The starting design was an 88-residue minibinder directed at a DUF6884 domain-containing protein from Gammaproteobacteria, of which the sequence here may cover only one domain.

Target sequence: MAASRITHLITSCTKGKHSQCGSMPELSIRSGQTPEEAMSSWAATIKRSQSASPVPALSLYAGNHWSTAKEILRTTENLELWVISAGLGFLNSRDLVDAYEATFHDLPFSHRQWWRELTNTFGKERTAKSIETLMAARPFDDYVIAASPVYIEATEDDILAGASKLNNHIAQLTVVTSGEYSGLLESYLIRSESRMMRQLSSNMVCLNIKLAQYIIGSRRYS

Starting binder: SDDDWEDDPSGGGRRLTRAARARFAKEAIQLFISLGDKEKSDSALSQAQLDKLFAKLKPQVDELVASPEADAEESAELEELLAQFEAI

In silico complex, binder last:
Amino acid sequence: MAASRITHLITSCTKGKHSQCGSMPELSIRSGQTPEEAMSSWAATIKRSQSASPVPALSLYAGNHWSTAKEILRTTENLELWVISAGLGFLNSRDLVDAYEATFHDLPFSHRQWWRELTNTFGKERTAKSIETLMAARPFDDYVIAASPVYIEATEDDILAGASKLNNHIAQLTVVTSGEYSGLLESYLIRSESRMMRQLSSNMVCLNIKLAQYIIGSRRYS
Amino acid sequence: SDDDWEDDPSGGGRRLTRAARARFAKEAIQLFISLGDKEKSDSALSQAQLDKLFAKLKPQVDELVASPEADAEESAELEELLAQFEAI
């Protein structure tokens, strides 16, 4: 008996969010806070802001990037959609969450360290704690990660740890990001470049997810 | 297009037709050929990236061609495009 093979599309959150009931906490780091102190404060803020009616993460974001991600999910059998969230950690598109604002940009400490705090703090509430945990649980599945360089850099250690758990990591993992990325994921990389915008009918914001769509989309309903 | 969709015989909604999946595969191969054409100066993709894309495309084409519903002319076209891509 063979287990059903799944394609996991992992992408970043976007700035635009749908209007939501309840409060919308925004991550704010005070001068001199350690990552641990910032996370403790942020986790308390998230807990205080919990609503009676959280929504699937898929429903939280808006804009052309997310329209493309939702189209891929709708048209591709055996596909799971995941979000790298700078405020909530690693989300499955169906995880129930409340609206928030957070970014890796302008953090006064390591983005990698912040990602570790996010996954350690919120992981018990999630379908998978981290990218490593997902890949360890599903070592024969396919993985496509499409995100801007800052999101790839923040999660690089998590991705590398997960890749080491895959049966054939070179074949199974594809990382789609812009040419500005430089790091340890080179073996998995498909670089997007601005000259691709016309051929992909895309802008720079959507370039990575559109390229991922072409990489994944020829397998729709297979 | 609505013509690209059909009722899923296993139930649970609609799915892309084989013809639509074959067309999307053709479009993807043509795109990657265009991005990797070294006879044009400014290829956007390295050889390592082209090899990775080929490894992703080949099983998808093989599945479409092996389908009992496969159209012979369409299958020949897909295989020719894949061969052109491999030759880059």
């Amino acid at each position: 008996m063979a287990a059903s093979r799944i394609t996991h599309l992992i992408t970043s959150c976007t700035k635009g969010k749908h209007s939501q009931c309840g409060s919308m906490p925004e991550l704010s780091i005070r001068s001199g806070q350690t990552p641990e102190e910032a996370m403790s404060s942020w986790a308390a803020t998230i807990k205080r802001s919990q609503s009676a009616s959280p929504v699937p993460a898929l429903s939280l974001y808006a804009g052309n990037h997310w329209s493309t991600a939702k189209e891929i999910l709708r048209t591709t059998e055996n596909l799971e959609l995941w979000v790298i969230s700078a405020g909530l950690g690693f989300l499955n598109s169906r995880d129930l969450v409340d609206a928030y604002e957070a970014t890796f940009h302008d953090l006064p400490f390591s983005h990698r360290q912040w990602w570790r705090e996010l996954t350690n703090t919120f992981g018990k509430e999630r379908t998978a704690k981290s990218i490593e945990t997902l890949m360890a649980a599903r070592p024969f599945d396919d993985y496509v990660i499409a995100a801007s360089p800052v999101y790839i850099e923040a999660t690089e250690d998590d991705i590398l740890a997960g890749a080491s758990k895959l049966n054939n990591h070179i074949a199974q993992l594809t990382v789609v990001t812009s040419g500005e990325y430089s790091g340890l994921l080179e073996s998995y990389l498909i670089r997007s470049e601005s000259r691709m915008m016309r051929q992909l009918s895309s802008n720079m914001v959507c370039l990575n997810i559109k390229l991922a769509q072409y990489i994944i989309g020829s397998r729709r309903y297979s | 297009s609505d013509d690209d969709w059909e009722d899923d015989p296993s139930g649970g909604g609609r799915r892309l037709t084989r013809a639509a999946r074959a067309r999307f595969a053709k479009e993807a191969i043509q795109l990657f050929i265009s991005l990797g054409d070294k006879e044009k100066s400014d290829s956007a993709l390295s050889q390592a990236q082209l090899d990775k894309l080929f490894a992703k495309l080949k099983p998808q084409v093989d599945e479409l061609v092996a389908s009992p519903e496969a159209d012979a002319e369409e299958s020949a076209e897909l295989e020719e495009l894949l061969a052109q891509f491999e030759a880059i």

The binder sat on the target mainly through two helices. On helix 1, Leu31, Phe32 and Leu35 covered a patch formed by the target's Met196, Gln199, Leu200 and Tyr214. On helix 2, Gln49, Lys52 and Leu53 gathered around target Ile190, while Gln60 reached target Ser218 and Arg219. Trp5, on the binder's first strand, lay against target Arg74 and Thr75.

Each step made substitutions in the baseline, meaning the best binder so far. All structures and binding effects were computed, and only experiments could confirm them.

The first step put serine in place of Leu31 on helix 1 and leucine in place of Ala44 in a loop, and the modelled interaction got much weaker. Leu31 had rested on target Gln199, Leu200 and Tyr214, whereas Ala44 had only grazed target Glu193 and Arg195. The variant could not be placed reliably. A small polar serine may have left the hydrophobic patch uncovered, or leucine may have crowded the loop.

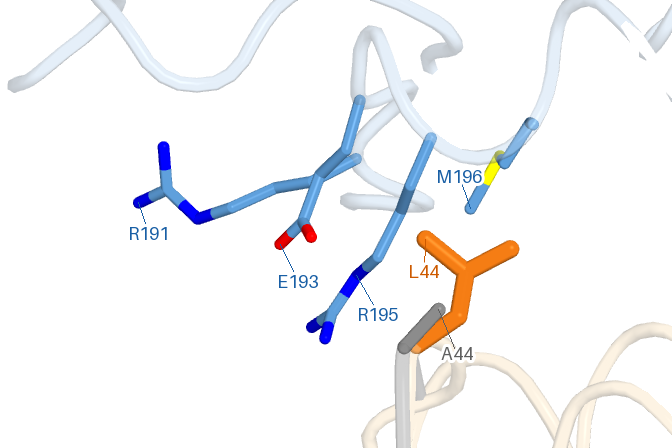
Leucine in place of Ala44, overlaid on the earlier pose near target Glu193, Arg195 and Met196, with the old side chain gray, the new one orange and target residues blue. The close-ups each come from a single predicted structure, whose polar contacts are dashed; the text goes by what most predictions agree on, which may be fewer bonds.

Next came leucine in place of Phe24, aspartate in place of Ser43 and glycine in place of Lys52. Together they were computed to be highly unfavorable, and no dependable pose emerged. Phe24 had made no lasting contact, but Ser43's backbone had hydrogen-bonded to target Arg195. Lys52 had bonded to the target backbone at Ile170 and Leu173 while lying along target Thr174, Tyr188 and Ile190. Glycine offers none of that reach and tends to loosen helices, making it a plausible culprit.

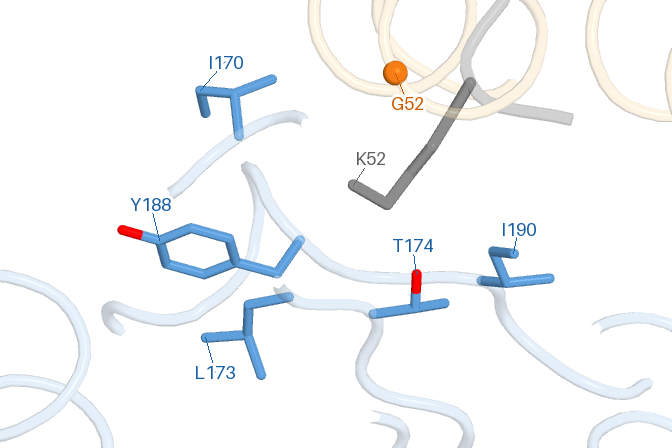
Glycine in place of Lys52, with target Ile170, Leu173, Thr174, Tyr188 and Ile190.

With arginine in place of Trp5 on the first strand, the design was expected to be a much stronger binder, and it became the baseline. Packing against target Arg74 and Thr75 gave way to a salt bridge with target Glu71. The binder also shifted, bringing Glu27 onto target Tyr214 and moving Ser34's hydrogen bond from target Gln199 to Arg195. The benefit could have come from the charge pair, the new seating or both.

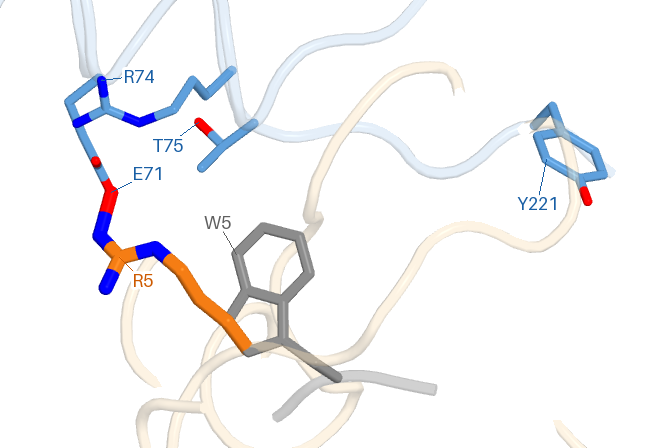
Arginine in place of Trp5, with target Glu71, Arg74 and Thr75.

Tyrosine in place of Phe24, isoleucine in place of Leu35 and valine in place of Ser41 were predicted to destabilize the complex greatly. In the new baseline, Phe24 on helix 1 lay against target Gln213, Tyr214, Gly217 and Ser218, but tyrosine found no stable partner. Ile35 still touched target Met196, and Val41 in the loop exchanged a hydrogen bond to target Glu193 for packing against target Arg195. Losing the ring contacts and the polar bond may both have mattered.

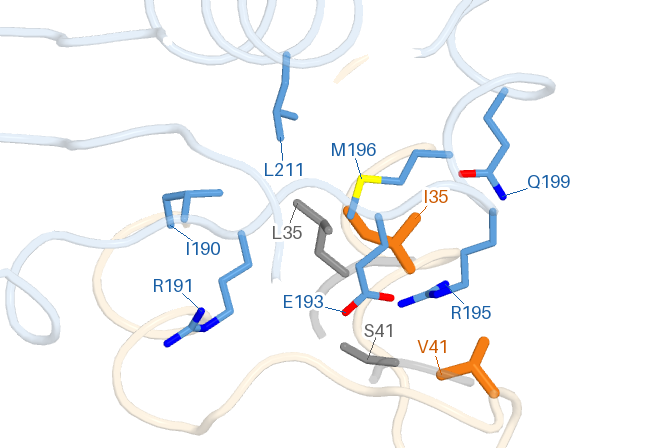
Isoleucine in place of Leu35 and valine in place of Ser41, with target Glu193, Arg195 and Met196.

The following step combined aspartate in place of Phe24 with valine in place of Leu57 on helix 2, giving what was expected to be a far weaker binder. Asp24 formed a salt bridge with target Arg219 but lacked the ring's broad packing, and neither residue at position 57 engaged the target consistently. A new charge pair was evidently no guarantee of improvement.

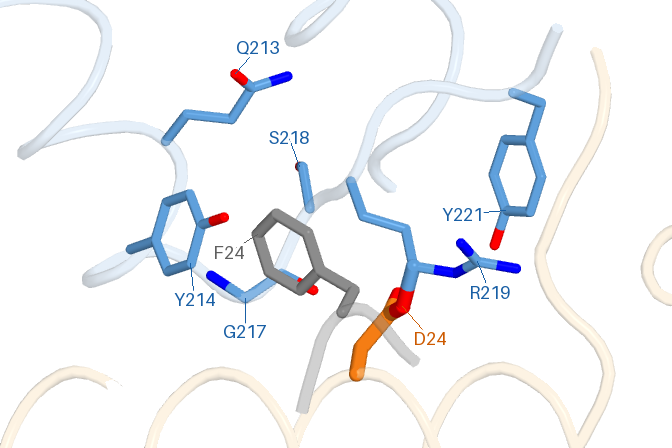
Aspartate in place of Phe24, with target Tyr214, Gly217, Ser218 and Arg219.

When aspartate in place of Phe24 was paired with glutamate in place of Gln49, the modelled interaction weakened sharply. This time Asp24 had no settled contact. Glu49 leaned on target Ile190 and bonded to the target backbone at Arg191, where glutamine had used Leu189. The binder moved and Glu27 left target Tyr214. The missing ring, shared with the previous step, was a likely contributor.

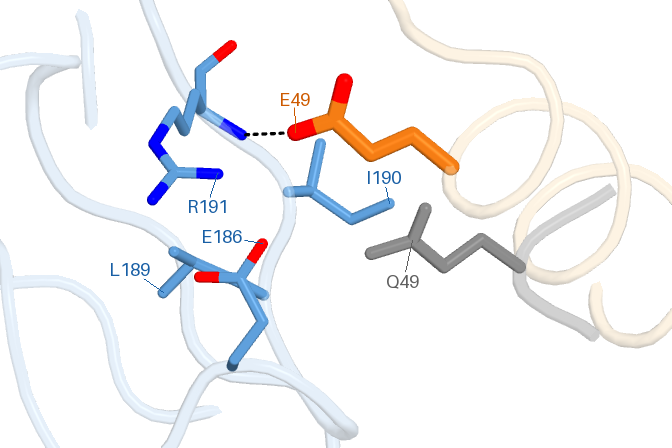
Glutamate in place of Gln49, with target Leu189, Ile190 and Arg191.

Tryptophan in place of Arg5, lysine in place of Phe24 and leucine in place of Phe85 were computed to be roughly neutral, so the baseline stayed. The salt bridge to target Glu71 disappeared, but Trp5 settled against target Thr75 and Glu77, and Leu16 also engaged that glutamate. Lys24 touched only target Ser218, while position 85 on helix 3 stayed out of the interface. The new strand contacts may have offset the loss of Phe24.

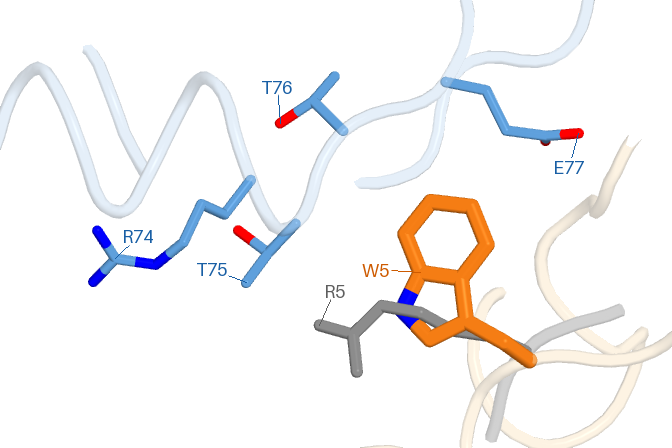
Tryptophan in place of Arg5, with the old binder overlaid on the new pose beside target Thr75 and Glu77.

Methionine in place of Ala28 on helix 1, with histidine in place of Ser43 in the loop, was predicted to be strongly destabilizing. Ala28 had sat directly against target Tyr214, while Ser43 had merely brushed target Arg191 and Glu193. With no trustworthy structure for the variant, the cause was uncertain, but a space suited to alanine's methyl group may not have held methionine.

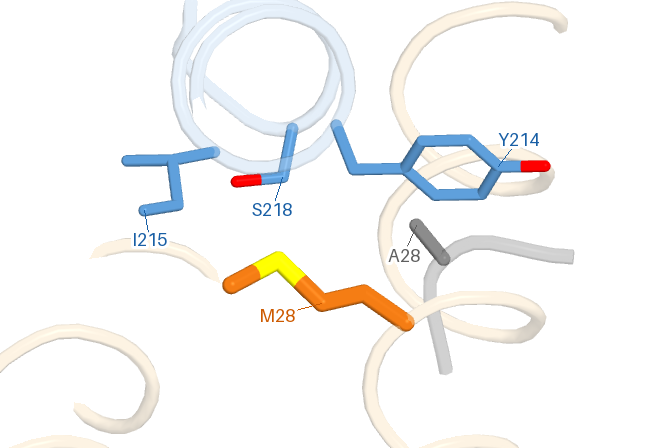
Methionine in place of Ala28, with target Tyr214, Ile215 and Ser218.

A design with asparagine in place of Leu16 on the second strand and methionine in place of Pro59 on helix 2 was expected to bind much more weakly. Leucine's packing against target Thr75 became a hydrogen bond to that residue's backbone, and Met59 scarcely reached target Arg219. Other contacts were even gained, so the interface offered no clear explanation for so large a drop.

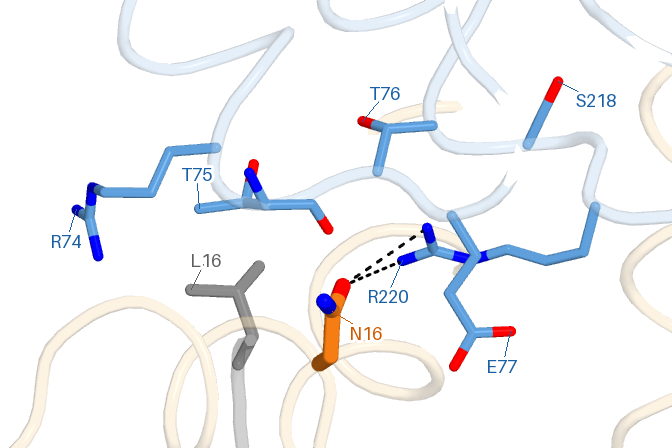
Asparagine in place of Leu16, with target Thr75, Thr76 and Glu77.

Another step introduced tryptophan in place of Phe24, leucine in place of Ala28 and asparagine in place of Glu63. It was computed to be very unfavorable and left the binder's placement unresolved. Two neighbors facing target Tyr214 had grown at once, possibly overfilling the space. On helix 2, neutral asparagine also could not reproduce Glu63's salt bridge with target Arg220.

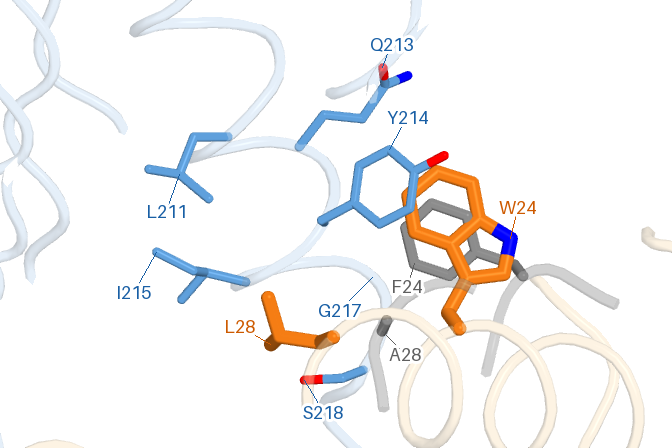
Tryptophan in place of Phe24 and leucine in place of Ala28, with target Gln213, Tyr214, Gly217 and Ser218.

With phenylalanine in place of Leu35, asparagine in place of Asp42 and isoleucine in place of Leu53, the modelled interaction got weaker. Phe35 reached target Gln199 as well as Met196, and the loop's backbone bond at position 42 moved from target Glu193 to Arg195. Ile53 kept target Ile190 but lost target Ile215. Isoleucine branches closer to the backbone than leucine and perhaps spanned that pair less well.

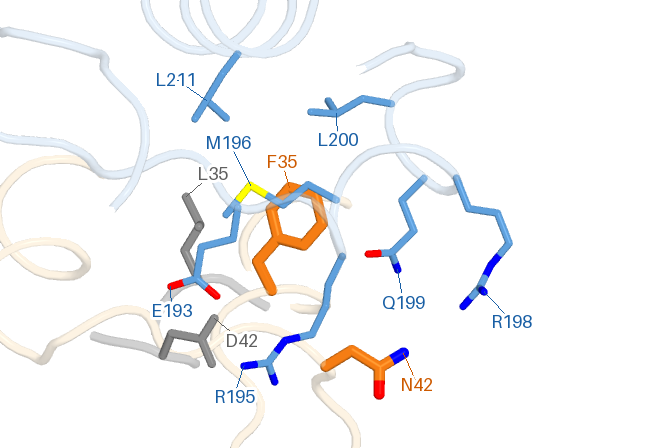
Phenylalanine in place of Leu35 and asparagine in place of Asp42, with target Glu193, Arg195, Met196 and Gln199.

Glutamate in place of Gln49, now alone, was predicted to destabilize the complex. As before, it lay against target Ile190 and moved its hydrogen bond along the target backbone from Leu189 to Arg191. Elsewhere Glu27 lost target Tyr214 and Ser34 changed partners, which suggested that the cost might lie beyond the substituted site.

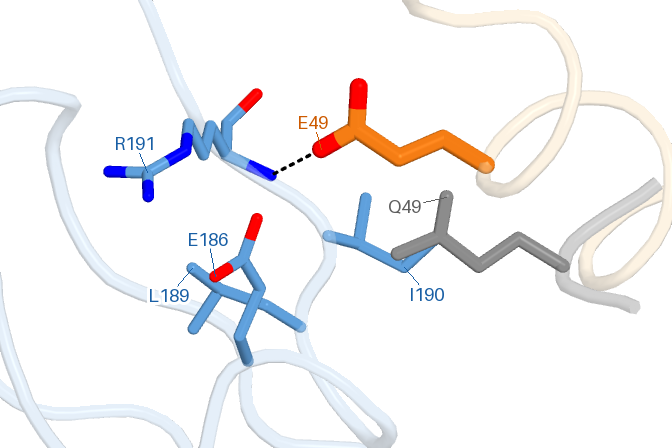
Glutamate in place of Gln49, beside target Glu186, Leu189, Ile190 and Arg191.

Tryptophan in place of Arg5 together with valine in place of Leu57 was computed to be favorable, and both entered the baseline. In a shifted pose, Trp5 met target Thr75 and Glu77, and Leu16 gained contacts with target Glu77 and Tyr221. Val57 only skimmed target Ser218. Since Trp5 was the original residue, valine alone now separated the baseline from the start. Its contact was too slight to explain that advantage, so it may have acted indirectly on how the binder sat.

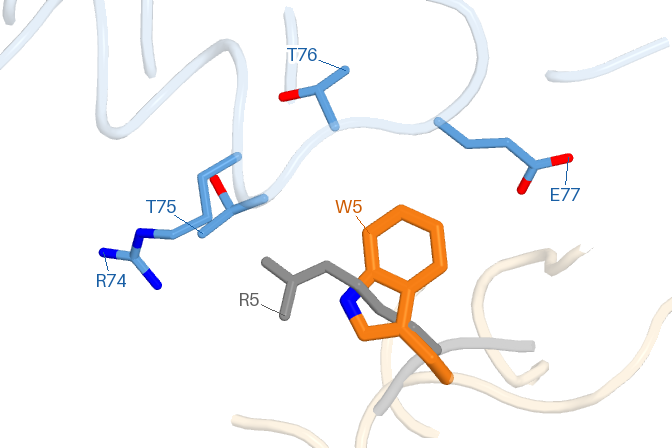
Tryptophan in place of Arg5, with the old binder superimposed on the new pose near target Thr75, Thr76 and Glu77.

Tryptophan in place of Arg21, glutamate in place of Ala25 and leucine in place of Glu63 made the modelled interaction far weaker, with no convincing pose. On helix 1, Arg21 had rested on target Tyr221 and Ala25 had lain just within reach of target Gly217. Glu63 had hydrogen-bonded to the target's Tyr221 and Ser222, which a leucine side chain cannot do. Lost polar bonds and added bulk were both possible causes.

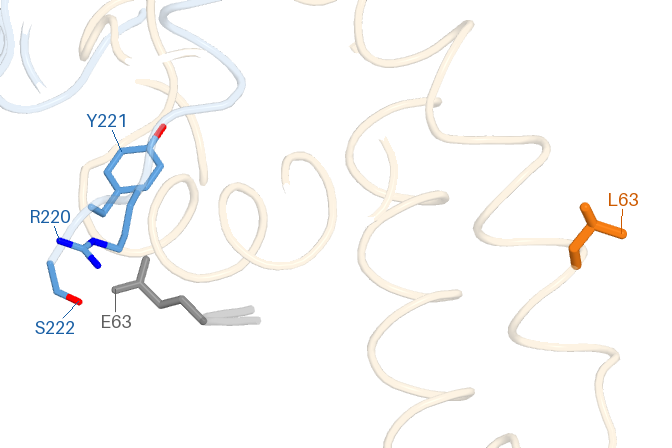
Leucine in place of Glu63, overlaid on the earlier pose with target Arg220, Tyr221 and Ser222.

Helix 2 then received glutamate in place of Gln49, methionine in place of Lys56 and asparagine in place of Gln60. The set was predicted to stabilize the complex and was carried forward. Met56 gave up lysine's hydrogen bonds, but its flexible, nonpolar chain kept target Thr174 and Ile215 and added target Arg219. The shorter Asn60 bonded to the target backbone at Ser218 instead of Arg219, and Glu63 regained its salt bridge with target Arg220. Glu49 changed little locally and had been unfavorable alone in an earlier baseline, so no single substitution could be credited.

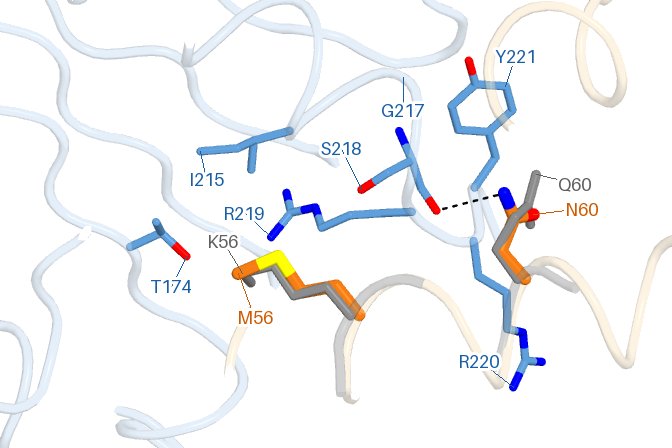
Asparagine in place of Gln60 and methionine in place of Lys56, with target Thr174, Ile215, Ser218, Arg219 and Arg220.

Putting tryptophan in place of both Ala28 and Asp42 was computed to be severely unfavorable. Ala28 had fitted against target Tyr214 and Ser218, and Asp42's backbone had bonded to target Arg195. Like the earlier variants that enlarged position 28, this one could not be positioned with confidence. The pattern pointed to a tight space, although each case included other substitutions.

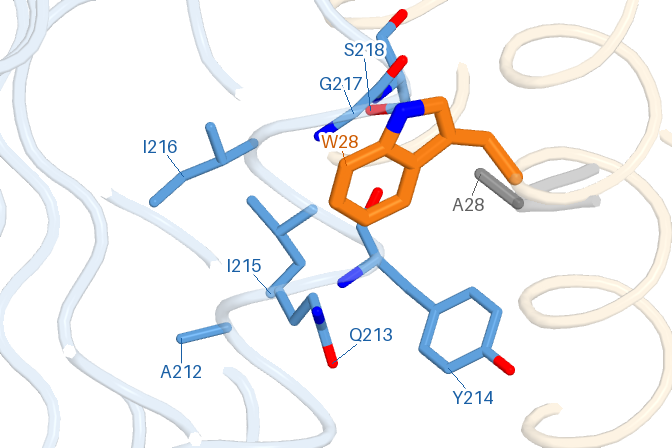
Tryptophan in place of Ala28, overlaid on the earlier pose with target Tyr214, Ile215 and Ser218.

With only tyrosine in place of Val57, the design was expected to be a much weaker binder. Tyrosine itself gained contacts, bonding to the backbone of target Tyr214 and pressing on target Ser218. However, Ala28 lost target Tyr214, Phe32 lost target Ser218, and target Glu77 lost its packing with Leu16 while coming near the like-charged Asp8. The large ring seemed to win its contacts at the expense of the wider fit.

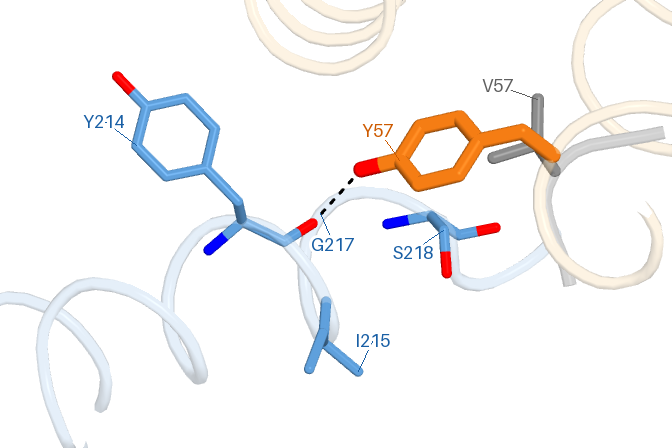
Tyrosine in place of Val57, with target Tyr214, Ile215, Gly217 and Ser218.

Methionine in place of Arg15 on the second strand and isoleucine in place of Phe32 on helix 1 were predicted to destabilize the complex markedly. Met15 lay against target Glu77, which arginine had hardly touched. Phe32 had spanned target Tyr214, Ile215 and Ser218, whereas the smaller isoleucine held none of them. Losing that aromatic packing was the likelier cause.

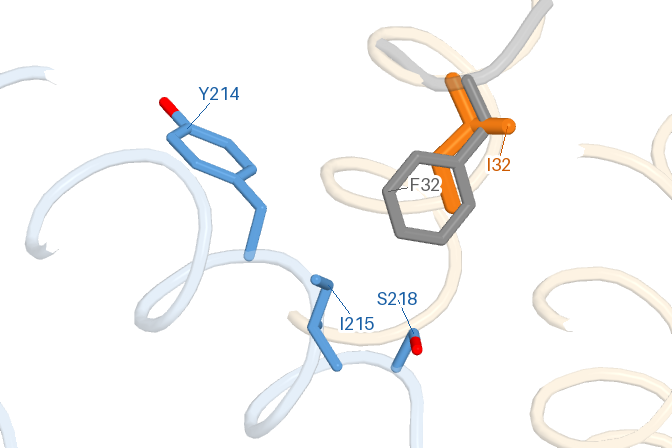
Isoleucine in place of Phe32, with target Tyr214, Ile215 and Ser218.

The best design overall carried glutamate in place of Gln49, methionine in place of Lys56, valine in place of Leu57 and asparagine in place of Gln60. Its interface was modelled with confidence, and it was expected to be a far stronger binder than the start.

Final binder: SDDDWEDDPSGGGRRLTRAARARFAKEAIQLFISLGDKEKSDSALSQAELDKLFAMVKPNVDELVASPEADAEESAELEELLAQFEAI

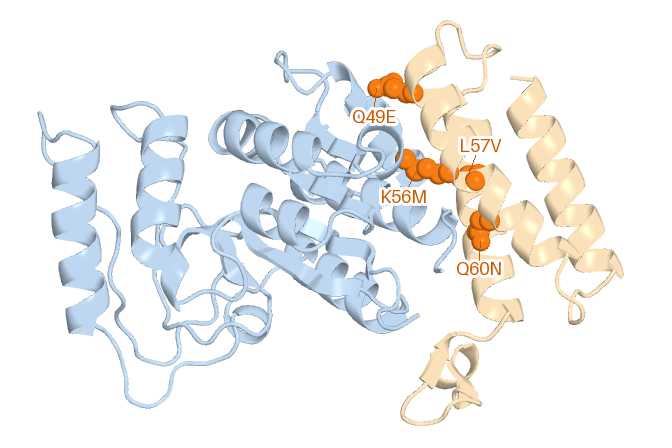
The whole final complex, with the target pale blue, the binder pale orange and side chains that differ from the start as orange spheres.

Against this target, the predictions favored a closely fitted hydrophobic face. On the binder's helix 1, that meant phenylalanines at 24 and 32, a small alanine at 28 and leucines at 31 and 35, covering the target from Met196 and Leu200 across to Tyr214 and Ser218. On helix 2, they favored a long Lys52 bonding to the target backbone, Leu53 bridging target Ile190 and Ile215, and a compact valine at 57. Glu49, Met56 and Asn60 were favored as a set, with an acidic Glu63 facing target Arg220. Position 5 could use either arginine near target Glu71 or, as in the best design, tryptophan joining Leu16 at target Glu77.

The predictions argued against tyrosine at 57 and, less directly because those substitutions came in groups, against bulk at 28, aspartate at 24 and smaller side chains at 31, 32 or 52. Above all, they favored preserving the fit of both helices over gaining an extra contact at any one position.